Designing a minibinder against a sulfur relay protein of the TusE/DsrC/DsvC family

Some binding sites are greasy, some are charged, and this one is both at once. The target is a sulfur relay protein of the TusE/DsrC/DsvC family from Gammaproteobacteria, and the sequence used here may be only one domain of it. Its site mixes hydrophobic residues (Val79, Pro82, Val83, Ile87) with a strongly basic set (Arg84, Arg88, Lys96, Arg102, Lys127). Beside them lies a loop running from Thr126 to His130, where exposed backbone matters as much as side chains. A binder has to cover the greasy part, answer the positive charge, and satisfy polar groups that would otherwise be buried without a partner.

Every structure and every ranking described here was computed; nothing was measured in a laboratory.

Target sequence: MMTQTTSGKMQTNPYAIYNLAVCVDGREILTDQEGYIQDMDDWSEGFSKALAEREGLQLNEEHWEVIRYIRHYHEEHRVQAPVRDMIRHFSKAWGKERGNNRYLHEIFPKGGPQKQGNRLAGIRKTKGEH

The binder is an 89-residue helical minibinder. In the starting model, its helix 2 lies along the target's loop and the Val83 region, with Asp40, Glu43, Asn46, Tyr47, Phe49, Ala50, Met53 and Tyr54 all in contact. Helix 3 adds Leu70 against Arg84, Ile87 and Arg88, and a row of acids: Glu66 at Asn100 to Arg102, Asp67 at Lys96, and Asp71 and Asp74 at the arginines. Asp62, in the loop between these helices, pairs with Arg102. This design is the first parent.

Starting binder: QRRPSRREQEEIRREIIRIFEYEFDRFMEEWEREGGDEEDEEEAINYFFAKMMYYFTQEYGDQIEEDIILDIIDEALDRVVRRWRRRRQ

Structure prediction before any mutation:
């Protein structure tokens, strides 16, 4: 199978895997086919916005609070933020009515905070997820 | 929607623990059989936890508050992870 390269500009097979990059200010940022960033140093808020638009999600302040939490957690711990830590954190920050797993899945409808949140935060996909 | 009695809540608690511990053993055995690496163990466990938290929230969220579900399975996780790691040594 002919593949899209890291640049994403050479598409020679119309049936090749799509969505291997996100365009941010005229530059292509490489992802896997689910939208997980390939190089975490390429992340910007523009990446989050562009990916969210592709996924049909309008980012608001609560999304940005979660994205920033996820990125900070990874900077400190070098692993993805566990969902139990997210819930406990946002329970304190937003109160129990919104700081809970149900609400986090409502605002991240395409895989919850673990999948959609990490994709938007530009954190590489983990091997624990198949 | 009817709120369960305290006795019914205790029965639900025991059921959540039973399912969580059974599914953990199954998940980790499958993960190991599929070539899971010790380096990735923590991420696999976190993935399992997130799946079960979502499952129990869907199944029992109208009967048991989510923070209680979280506490139940967080405590259960400590037990099963400790047990699983002992078996590997």
């Amino acid at each position: 199978m002919m593949t899209q390269t890291t640049s994403g500009k050479m598409q020679t097979n119309p049936y090749a895997i799509y969505n291997l990059a996100v365009c941010v200010d005229g530059r292509e940022i490489l992802t896997d086919q689910e939208g997980y960033i390939q190089d975490m140093d390429d992340w910007s808020e523009g990446f989050s916005k562009a990916l969210a638009e592709r996924e049909g999600l309008q980012l608001n302040e609560e999304h940005w609070e979660v994205i920033r939490y996820i990125r900070h957690y990874h900077e400190e711990h070098r692993v993805q933020a566990p969902v139990r830590d997210m819930i406990r954190h946002f329970s304190k920050a937003w109160g129990k009515e919104r700081g809970n797993n149900r609400y986090l899945h409502e605002i991240f409808p395409k895989g919850g905070p673990q999948k959609q949140g990490n994709r938007l935060a530009g954190i590489r996909k983990t091997k624990g997820e198949h | 929607q009817r709120r369960p009695s305290r006795r019914e809540q205790e029965e639900i608690r025991r059921e959540i623990i039973r399912i969580f511990e059974y599914e953990f053993d199954r998940f980790m055995e499958e993960w190991e059989r599929e070539g899971g690496d010790e380096e990735d163990e923590e991420e696999a466990i976190n993935y399992f936890f997130a799946k079960m938290m979502y499952y129990f929230t869907q199944e029992y969220g109208d009967q048991i508050e989510e923070d209680i579900i979280l506490d139940i399975i967080d405590e259960a996780l400590d037990r099963v992870v400790r047990r699983w790691r002992r078996r590997r040594q």

The first variant carries three mutations, Glu42 to Leu, Tyr47 to Lys and Glu66 to Pro. It ranks far worse than the parent, which stays in place. In the parent, binder Glu42 only grazes target Val79, Tyr47 rests on Gly128 and Glu129, and Glu66 hydrogen-bonds to the backbone of Asn101 and Arg102. The variant's own pose is too uncertain to read new contacts from, and the three mutations can't be told apart.

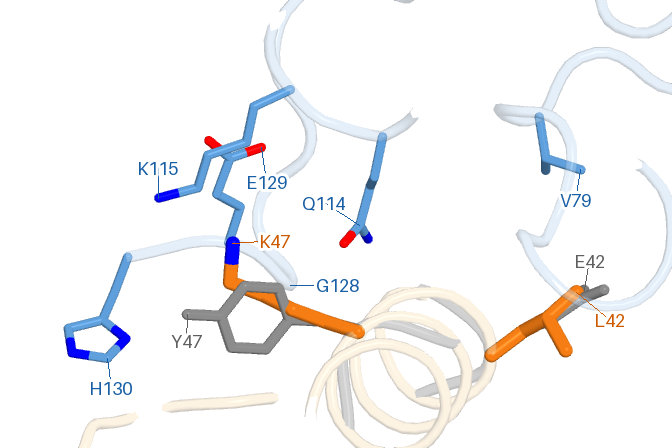
Close-up of Tyr47 to Lys and Glu42 to Leu laid onto the earlier design's pose, with the old side chains in gray, the new ones in orange, and target residues Val79, Gln114, Lys115, Gly128, Glu129 and His130 in blue. These views use one predicted model apiece and draw its polar contacts as dashes; the discussion ignores those that don't recur across predictions.

Next comes a single mutation in helix 2, Asn46 to Thr. It is a large predicted loss, so the parent is kept. Asn46 sits against target Pro82 and hydrogen-bonds to Arg84. Thr46 still touches Pro82, but the link to Arg84 is gone. The shorter side chain probably can't serve both neighbors.

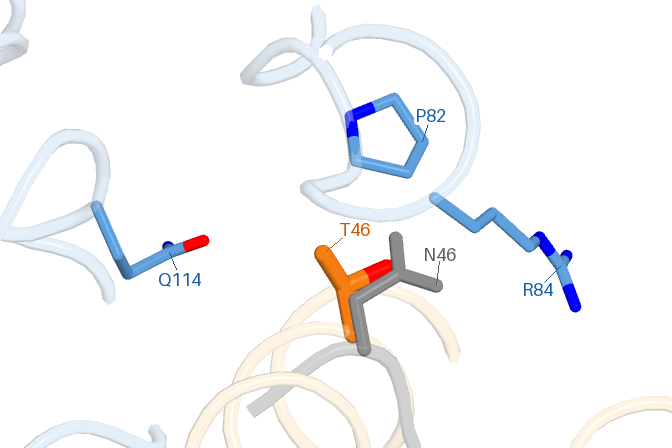
Close-up of Asn46 to Thr, with target residues Pro82, Arg84 and Gln114.

On helix 3, Leu70 to Gln falls far behind in the prediction, and the parent is unchanged. Leu70 packs against Arg84, Ile87 and Arg88 of the target, while Gln70 keeps only Ile87. Binder Tyr47 also loses its contact with Gly128. A likely reason is that a polar amide is a poorer partner than leucine for a greasy surface such as Ile87.

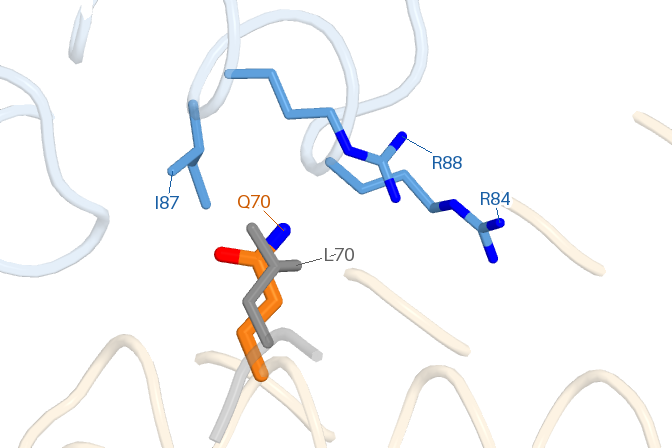
Close-up of Leu70 to Gln, with target residues Arg84, Ile87 and Arg88.

Asp40 to Glu keeps the negative charge and lengthens the side chain. The prediction puts it level with the parent, which is retained. Asp40 already lies against target Lys127, and Glu40 adds a salt bridge to that same lysine. The new pairing brings no predicted gain, perhaps because the acid was already close to this positive charge.

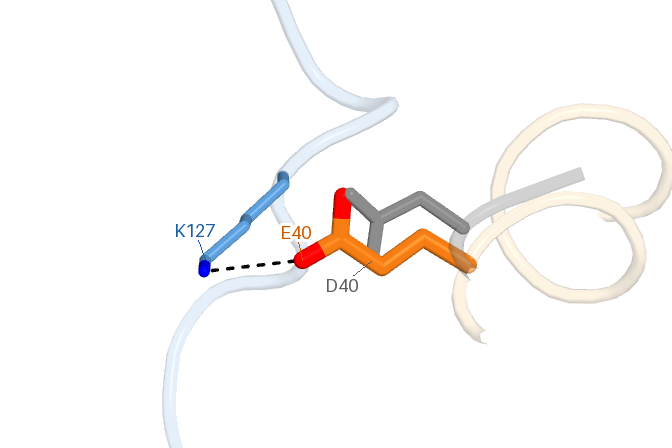
Close-up of Asp40 to Glu, with target residue Lys127.

Another triple variant combines Ala44 to Leu, Tyr54 to Ala and Glu66 to Ile. It is expected to hurt binding badly, and the parent holds. Ala44 barely meets Gly128 in the parent, Tyr54 packs on His105, and Glu66 holds the Asn101 and Arg102 backbone. No reliable pose exists for the variant, so the loss belongs to the set rather than to any one member.

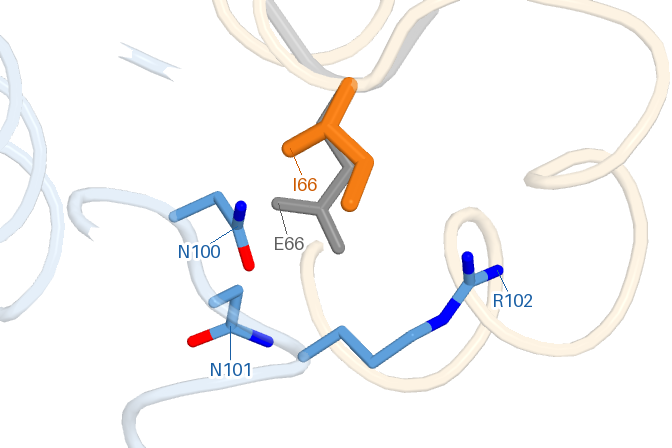
Close-up of Glu66 to Ile laid onto the earlier design's pose, with target residues Asn100, Asn101 and Arg102.

Glu43 to Arg, Phe49 to Gln and Asp67 to Arg are made together, and the result ranks far lower than the parent, which remains the reference. Before the change, Glu43 touches target Thr126, Phe49 packs on Arg84, and Asp67 forms a salt bridge with Lys96. The new contacts can't be read with confidence. Two acids have become arginines on a site rich in lysine and arginine, so charge repulsion is a plausible contributor, though the Phe49 change is mixed in.

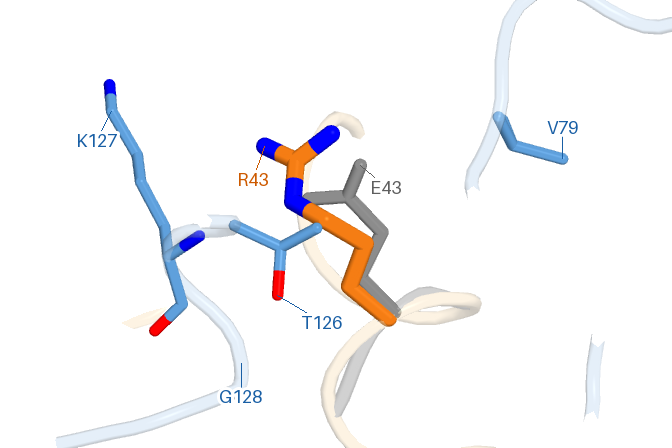
Close-up of Glu43 to Arg laid onto the earlier design's pose, with target residues Val79, Thr126, Lys127 and Gly128.

Ala44 to Gln, tested alone, makes almost no difference to the predicted ranking, and the parent stays. Alanine has only a marginal contact with target Gly128, and so does the glutamine. The longer polar side chain finds no new partner here, which fits the flat result.

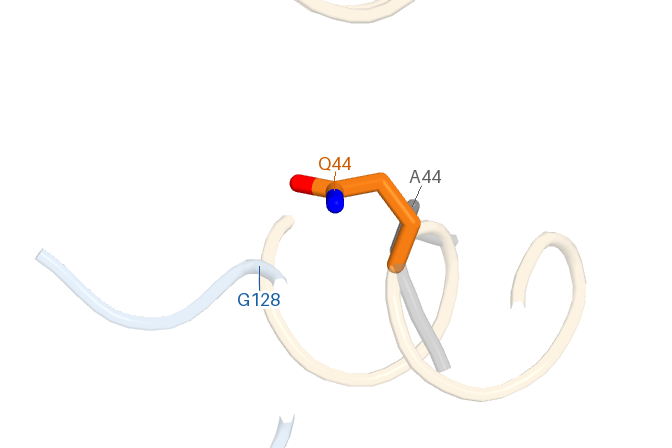
Close-up of Ala44 to Gln, with target residue Gly128.

Glu43 to Lys ranks far worse, and the parent is kept. Both the old and the new side chain pack on target Thr126, so the listed contact doesn't explain the drop. The reversed charge may: lysine places a positive group in a neighborhood that includes the target's Lys127.

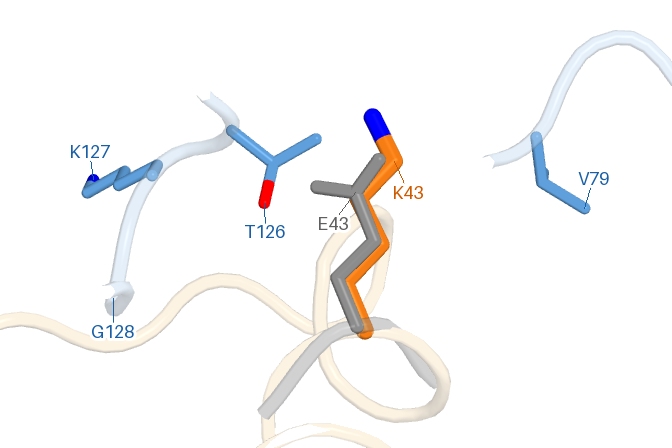
Close-up of Glu43 to Lys, with target residues Val79, Thr126, Lys127 and Gly128.

Glu66 to Leu, also on its own, is a large predicted loss that leaves the parent in place. Glu66 packs on Asn100 and Asn101 and hydrogen-bonds to the backbone of Asn101 and Arg102. The leucine variant has no dependable pose, but one thing is certain: a leucine side chain can't form those hydrogen bonds.

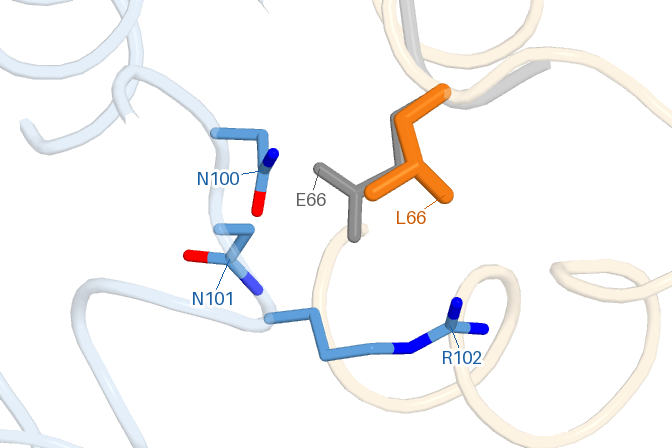
Close-up of Glu66 to Leu laid onto the earlier design's pose, with target residues Asn100, Asn101 and Arg102.

Ala44 to Met brings a larger, greasier side chain to the loop, and it ranks about even with the parent, which is not replaced. Where alanine only skims Gly128, methionine packs on it properly. That added contact doesn't shift the prediction, possibly because glycine has no side chain to offer in return.

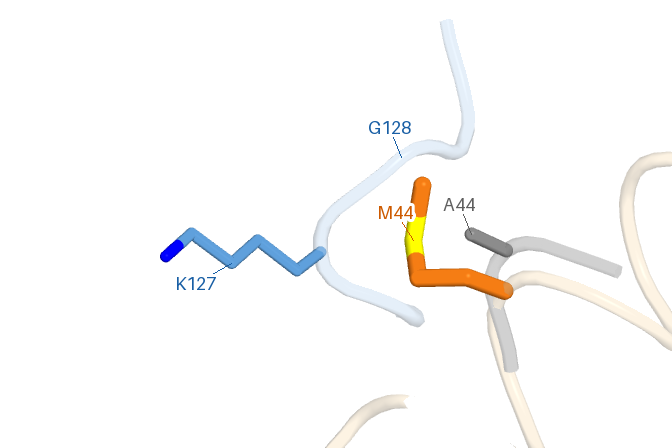
Close-up of Ala44 to Met, with target residues Lys127 and Gly128.

Tyr54 to His comes out ahead in the prediction and becomes the new parent. Tyr54 packs on target His105. His54 keeps that contact and adds a hydrogen bond to Asn101, while Glu43 elsewhere loses its packing on Thr126. The inference is that histidine, aromatic and polar in a smaller ring, can serve both target residues.

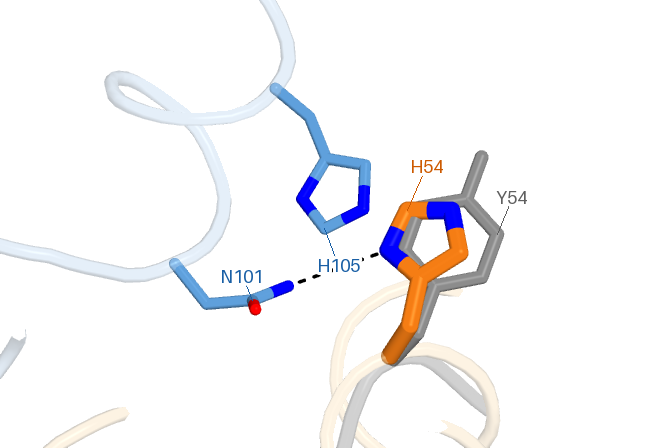
Close-up of Tyr54 to His, with target residues Asn101 and His105.

On this His54 parent, Glu43 to Asp, Ala50 to Ile and Leu70 to Val are introduced together. The variant ranks far worse and is dropped. In the new parent, Glu43 packs on Val79 and hydrogen-bonds to the backbone of Lys127, Ala50 fits against Val83 and Gln114, and Leu70 covers Arg84 and Arg88. All three mutations are conservative in character but change side-chain size. Without a trustworthy pose, the blame can't be divided.

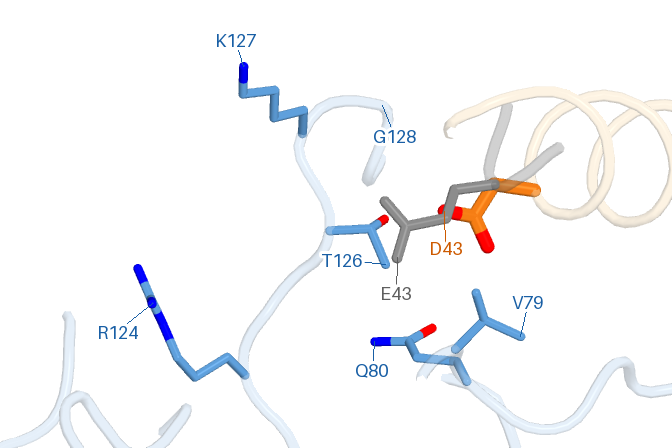
Close-up of Glu43 to Asp, with target residues Val79, Gln80, Arg124, Thr126, Lys127 and Gly128.

Leu77 to Ala, farther along helix 3, leaves the ranking essentially where it was, and the parent carries on. Leu77 has only a slight contact with target Arg84, and Ala77 has no steady contact at all. Little was there to lose.

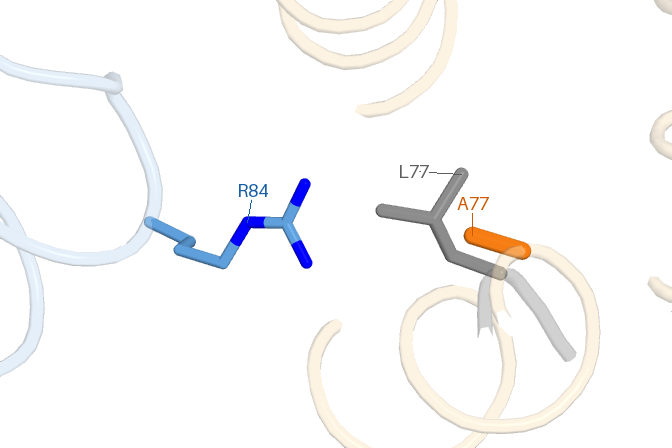
Close-up of Leu77 to Ala, with target residue Arg84.

Glu32 to Val, Glu43 to Asn and Ala44 to Tyr form the next set. Together they rank better, and the variant becomes the parent. Residue 32 has no steady target contact before or after. Asn43 gives up Val79 and the Lys127 backbone, and instead hydrogen-bonds to the backbone of Gln80 and packs on Gln80 and Thr126. Tyr44 now covers Thr126 and Gly128. Around them, Glu42 gains Val79, Phe49 gains Val83, and Tyr47 exchanges Gly128 for a hydrogen bond to the His130 backbone, while Asp40 loses its salt bridge with Lys127. The aromatic bulk of Tyr44 may help cover the loop, but the set shares the credit.

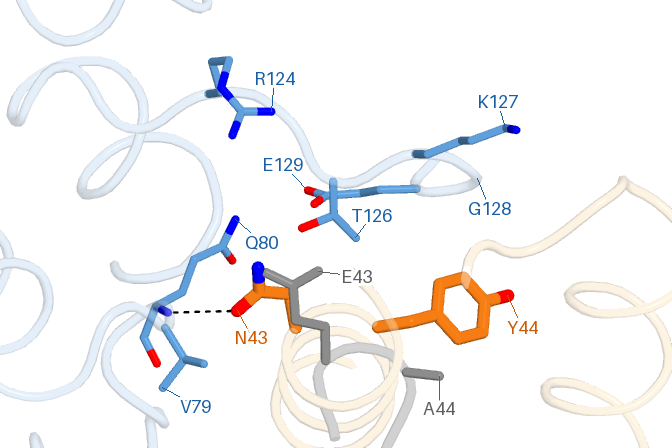
Close-up of Glu43 to Asn and Ala44 to Tyr, with target residues Val79, Gln80, Arg124, Thr126, Lys127, Gly128 and Glu129.

From this parent, Glu38 to Arg, Lys51 to Glu and Leu77 to Asn are combined, and the variant ranks worse, so it is set aside. Arg38 gains no steady contact, and Asn77 brushes Arg84 just as leucine did. Glu51 does form a new salt bridge with target Lys115, and Tyr47 also reaches that lysine. The contacts therefore don't explain the loss.

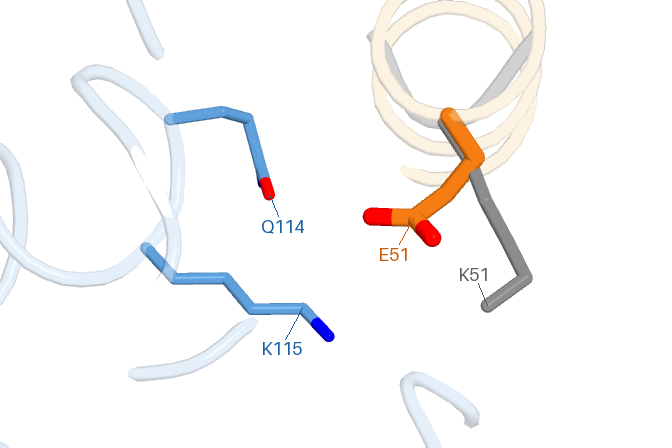
Close-up of Lys51 to Glu, with target residues Gln114 and Lys115.

Asp40 to Glu returns in the new setting, joined by Thr57 to Val and Ile68 to Leu. The combination is a predicted loss, and the parent stands. Glu40 gains a hydrogen bond to Thr126, and Val57 packs on Asn101, which threonine hardly met; residue 68 has no steady contact either way. Against that, Tyr44 loses Thr126, Leu70 loses Arg88, and Asp71 loses its salt bridge with Arg88. Those losses offer a reasonable explanation, but not a way to single out one mutation.

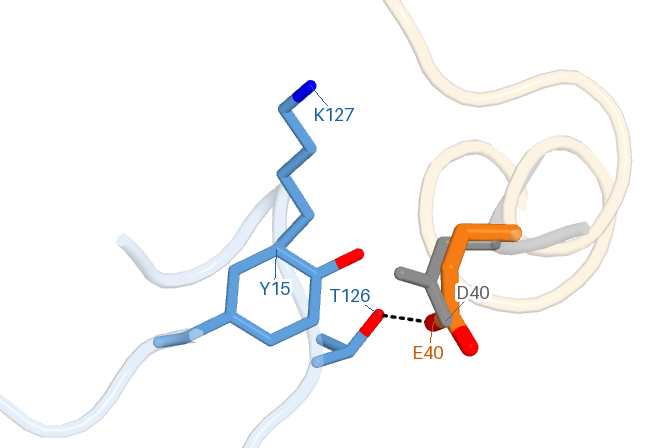
Close-up of Asp40 to Glu, with target residues Tyr15, Thr126 and Lys127.

Asp40 to Glu by itself also ranks lower than this parent, which is kept. Glu40 hydrogen-bonds to Thr126 and packs on Lys127, where aspartate touches both only lightly. Meanwhile Tyr44 moves its packing from Thr126 to Lys127, Tyr47 regains Gly128, and Asn43 loses its packing on Gln80. The longer acid may disturb the neighbors that now hold the loop.

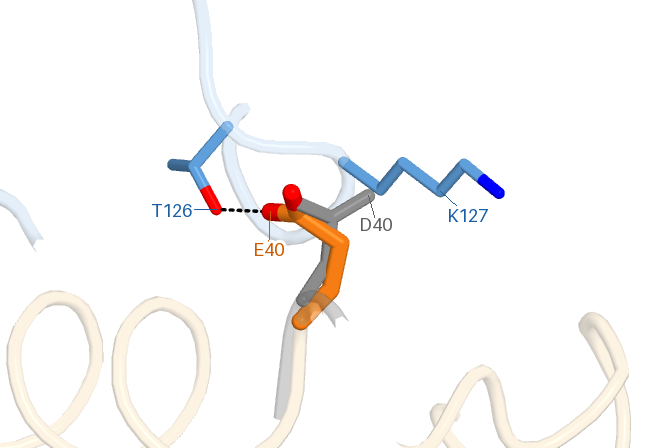
Close-up of Asp40 to Glu, with target residues Thr126 and Lys127.

Asp40 to Pro, Glu42 to Met and Asn43 to Arg are then made together, and they fall far behind the parent, which is unchanged. Pro40 and Met42 have no steady target contact, so Glu42's packing on Val79 is gone. Arg43 trades the Gln80 backbone for that of Lys127. Phe49 loses Val83 and Ala50 loses Gln114, although Tyr44 gains contacts with Lys127. Proline's poor fit within a helix may contribute, but the mutations aren't separated.

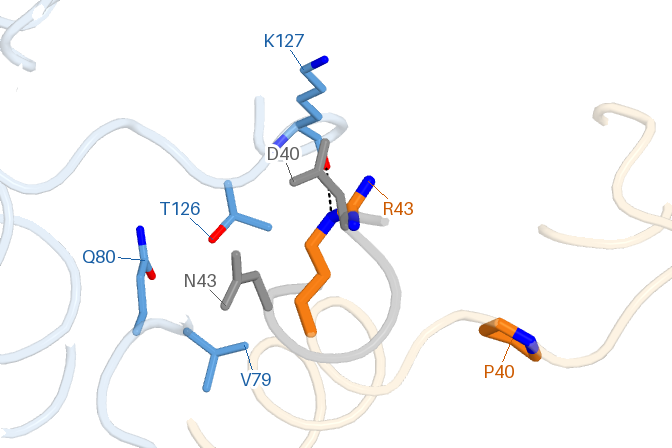
Close-up of Asn43 to Arg and Asp40 to Pro, with target residues Val79, Gln80, Thr126 and Lys127.

Leu77 to Asn, now alone, ranks about the same as the parent, so nothing is carried forward. Both side chains just graze Arg84, and Asp40 picks up packing on Thr126. Swapping a greasy residue for a polar one matters little where the contact is this weak.

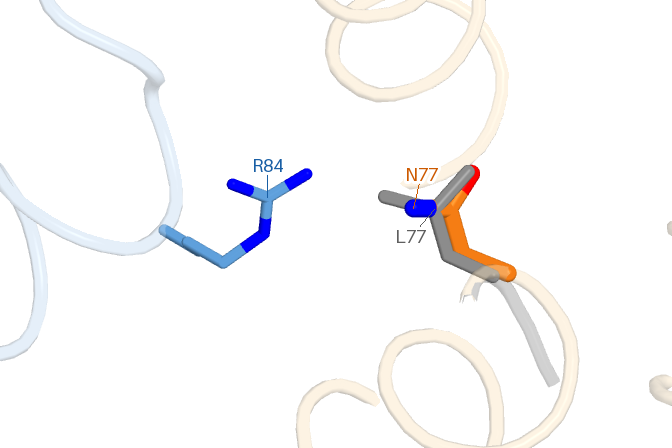
Close-up of Leu77 to Asn, with target residue Arg84.

The best design is therefore the parent that carries Glu32 to Val, Glu43 to Asn, Ala44 to Tyr and Tyr54 to His. It ranks far better than the starting binder in the prediction, and its modelled interface is confident. Whether it binds in reality is unknown.

Final binder: QRRPSRREQEEIRREIIRIFEYEFDRFMEEWVREGGDEEDEENYINYFFAKMMHYFTQEYGDQIEEDIILDIIDEALDRVVRRWRRRRQ

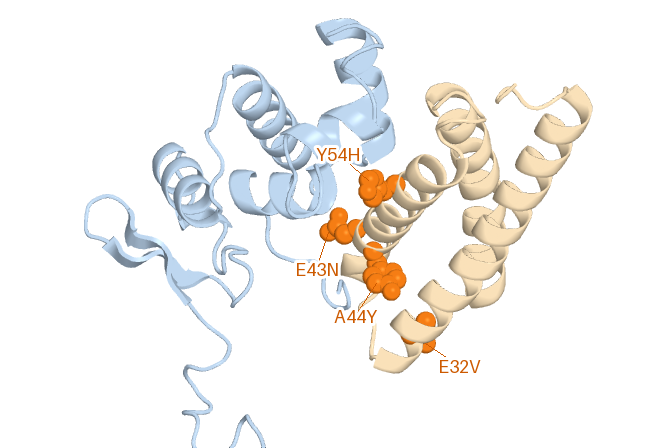
The whole final complex, with the target in pale blue, the binder in pale orange, and the side chains that differ from the start shown as orange spheres.

What does this target want from a binder? The predictions favor a helix 3 that pairs acids with the basic patch and keeps one greasy residue among them. Glu66 is the clearest case: its hydrogen bonds to the Asn101 and Arg102 backbone call for a side chain that can accept them, and leucine alone is enough to bring a large predicted loss. Leu70 should stay greasy, since glutamine does badly there; valine also appears in a poor variant, but only in company. Asp67, Asp71 and Asp74 match nearby lysine and arginine, though none of them was tested alone.

On helix 2, the predictions favor asparagine at 46, where threonine loses Arg84, and histidine at 54, where it meets both Asn101 and His105. Position 43 suits a side chain that can hydrogen-bond to the loop's backbone without adding positive charge. Lysine fares badly there by itself, and arginine does so in two different combinations. Position 44 tolerates glutamine and methionine, while tyrosine appears in the better-ranked set, so its own share remains uncertain. Phe49, Ala50 and Met53 supply the greasy contacts with Val83, Arg84 and Ile87, and are best left alone until tested singly.

The things to avoid are added positive charge facing the basic surface, greasy replacements for Glu66, and the assumption that one more contact must help. Asp40 to Glu gains contacts in both parents, yet is predicted neutral in one and worse in the other. Position 77, at the edge, has little influence either way.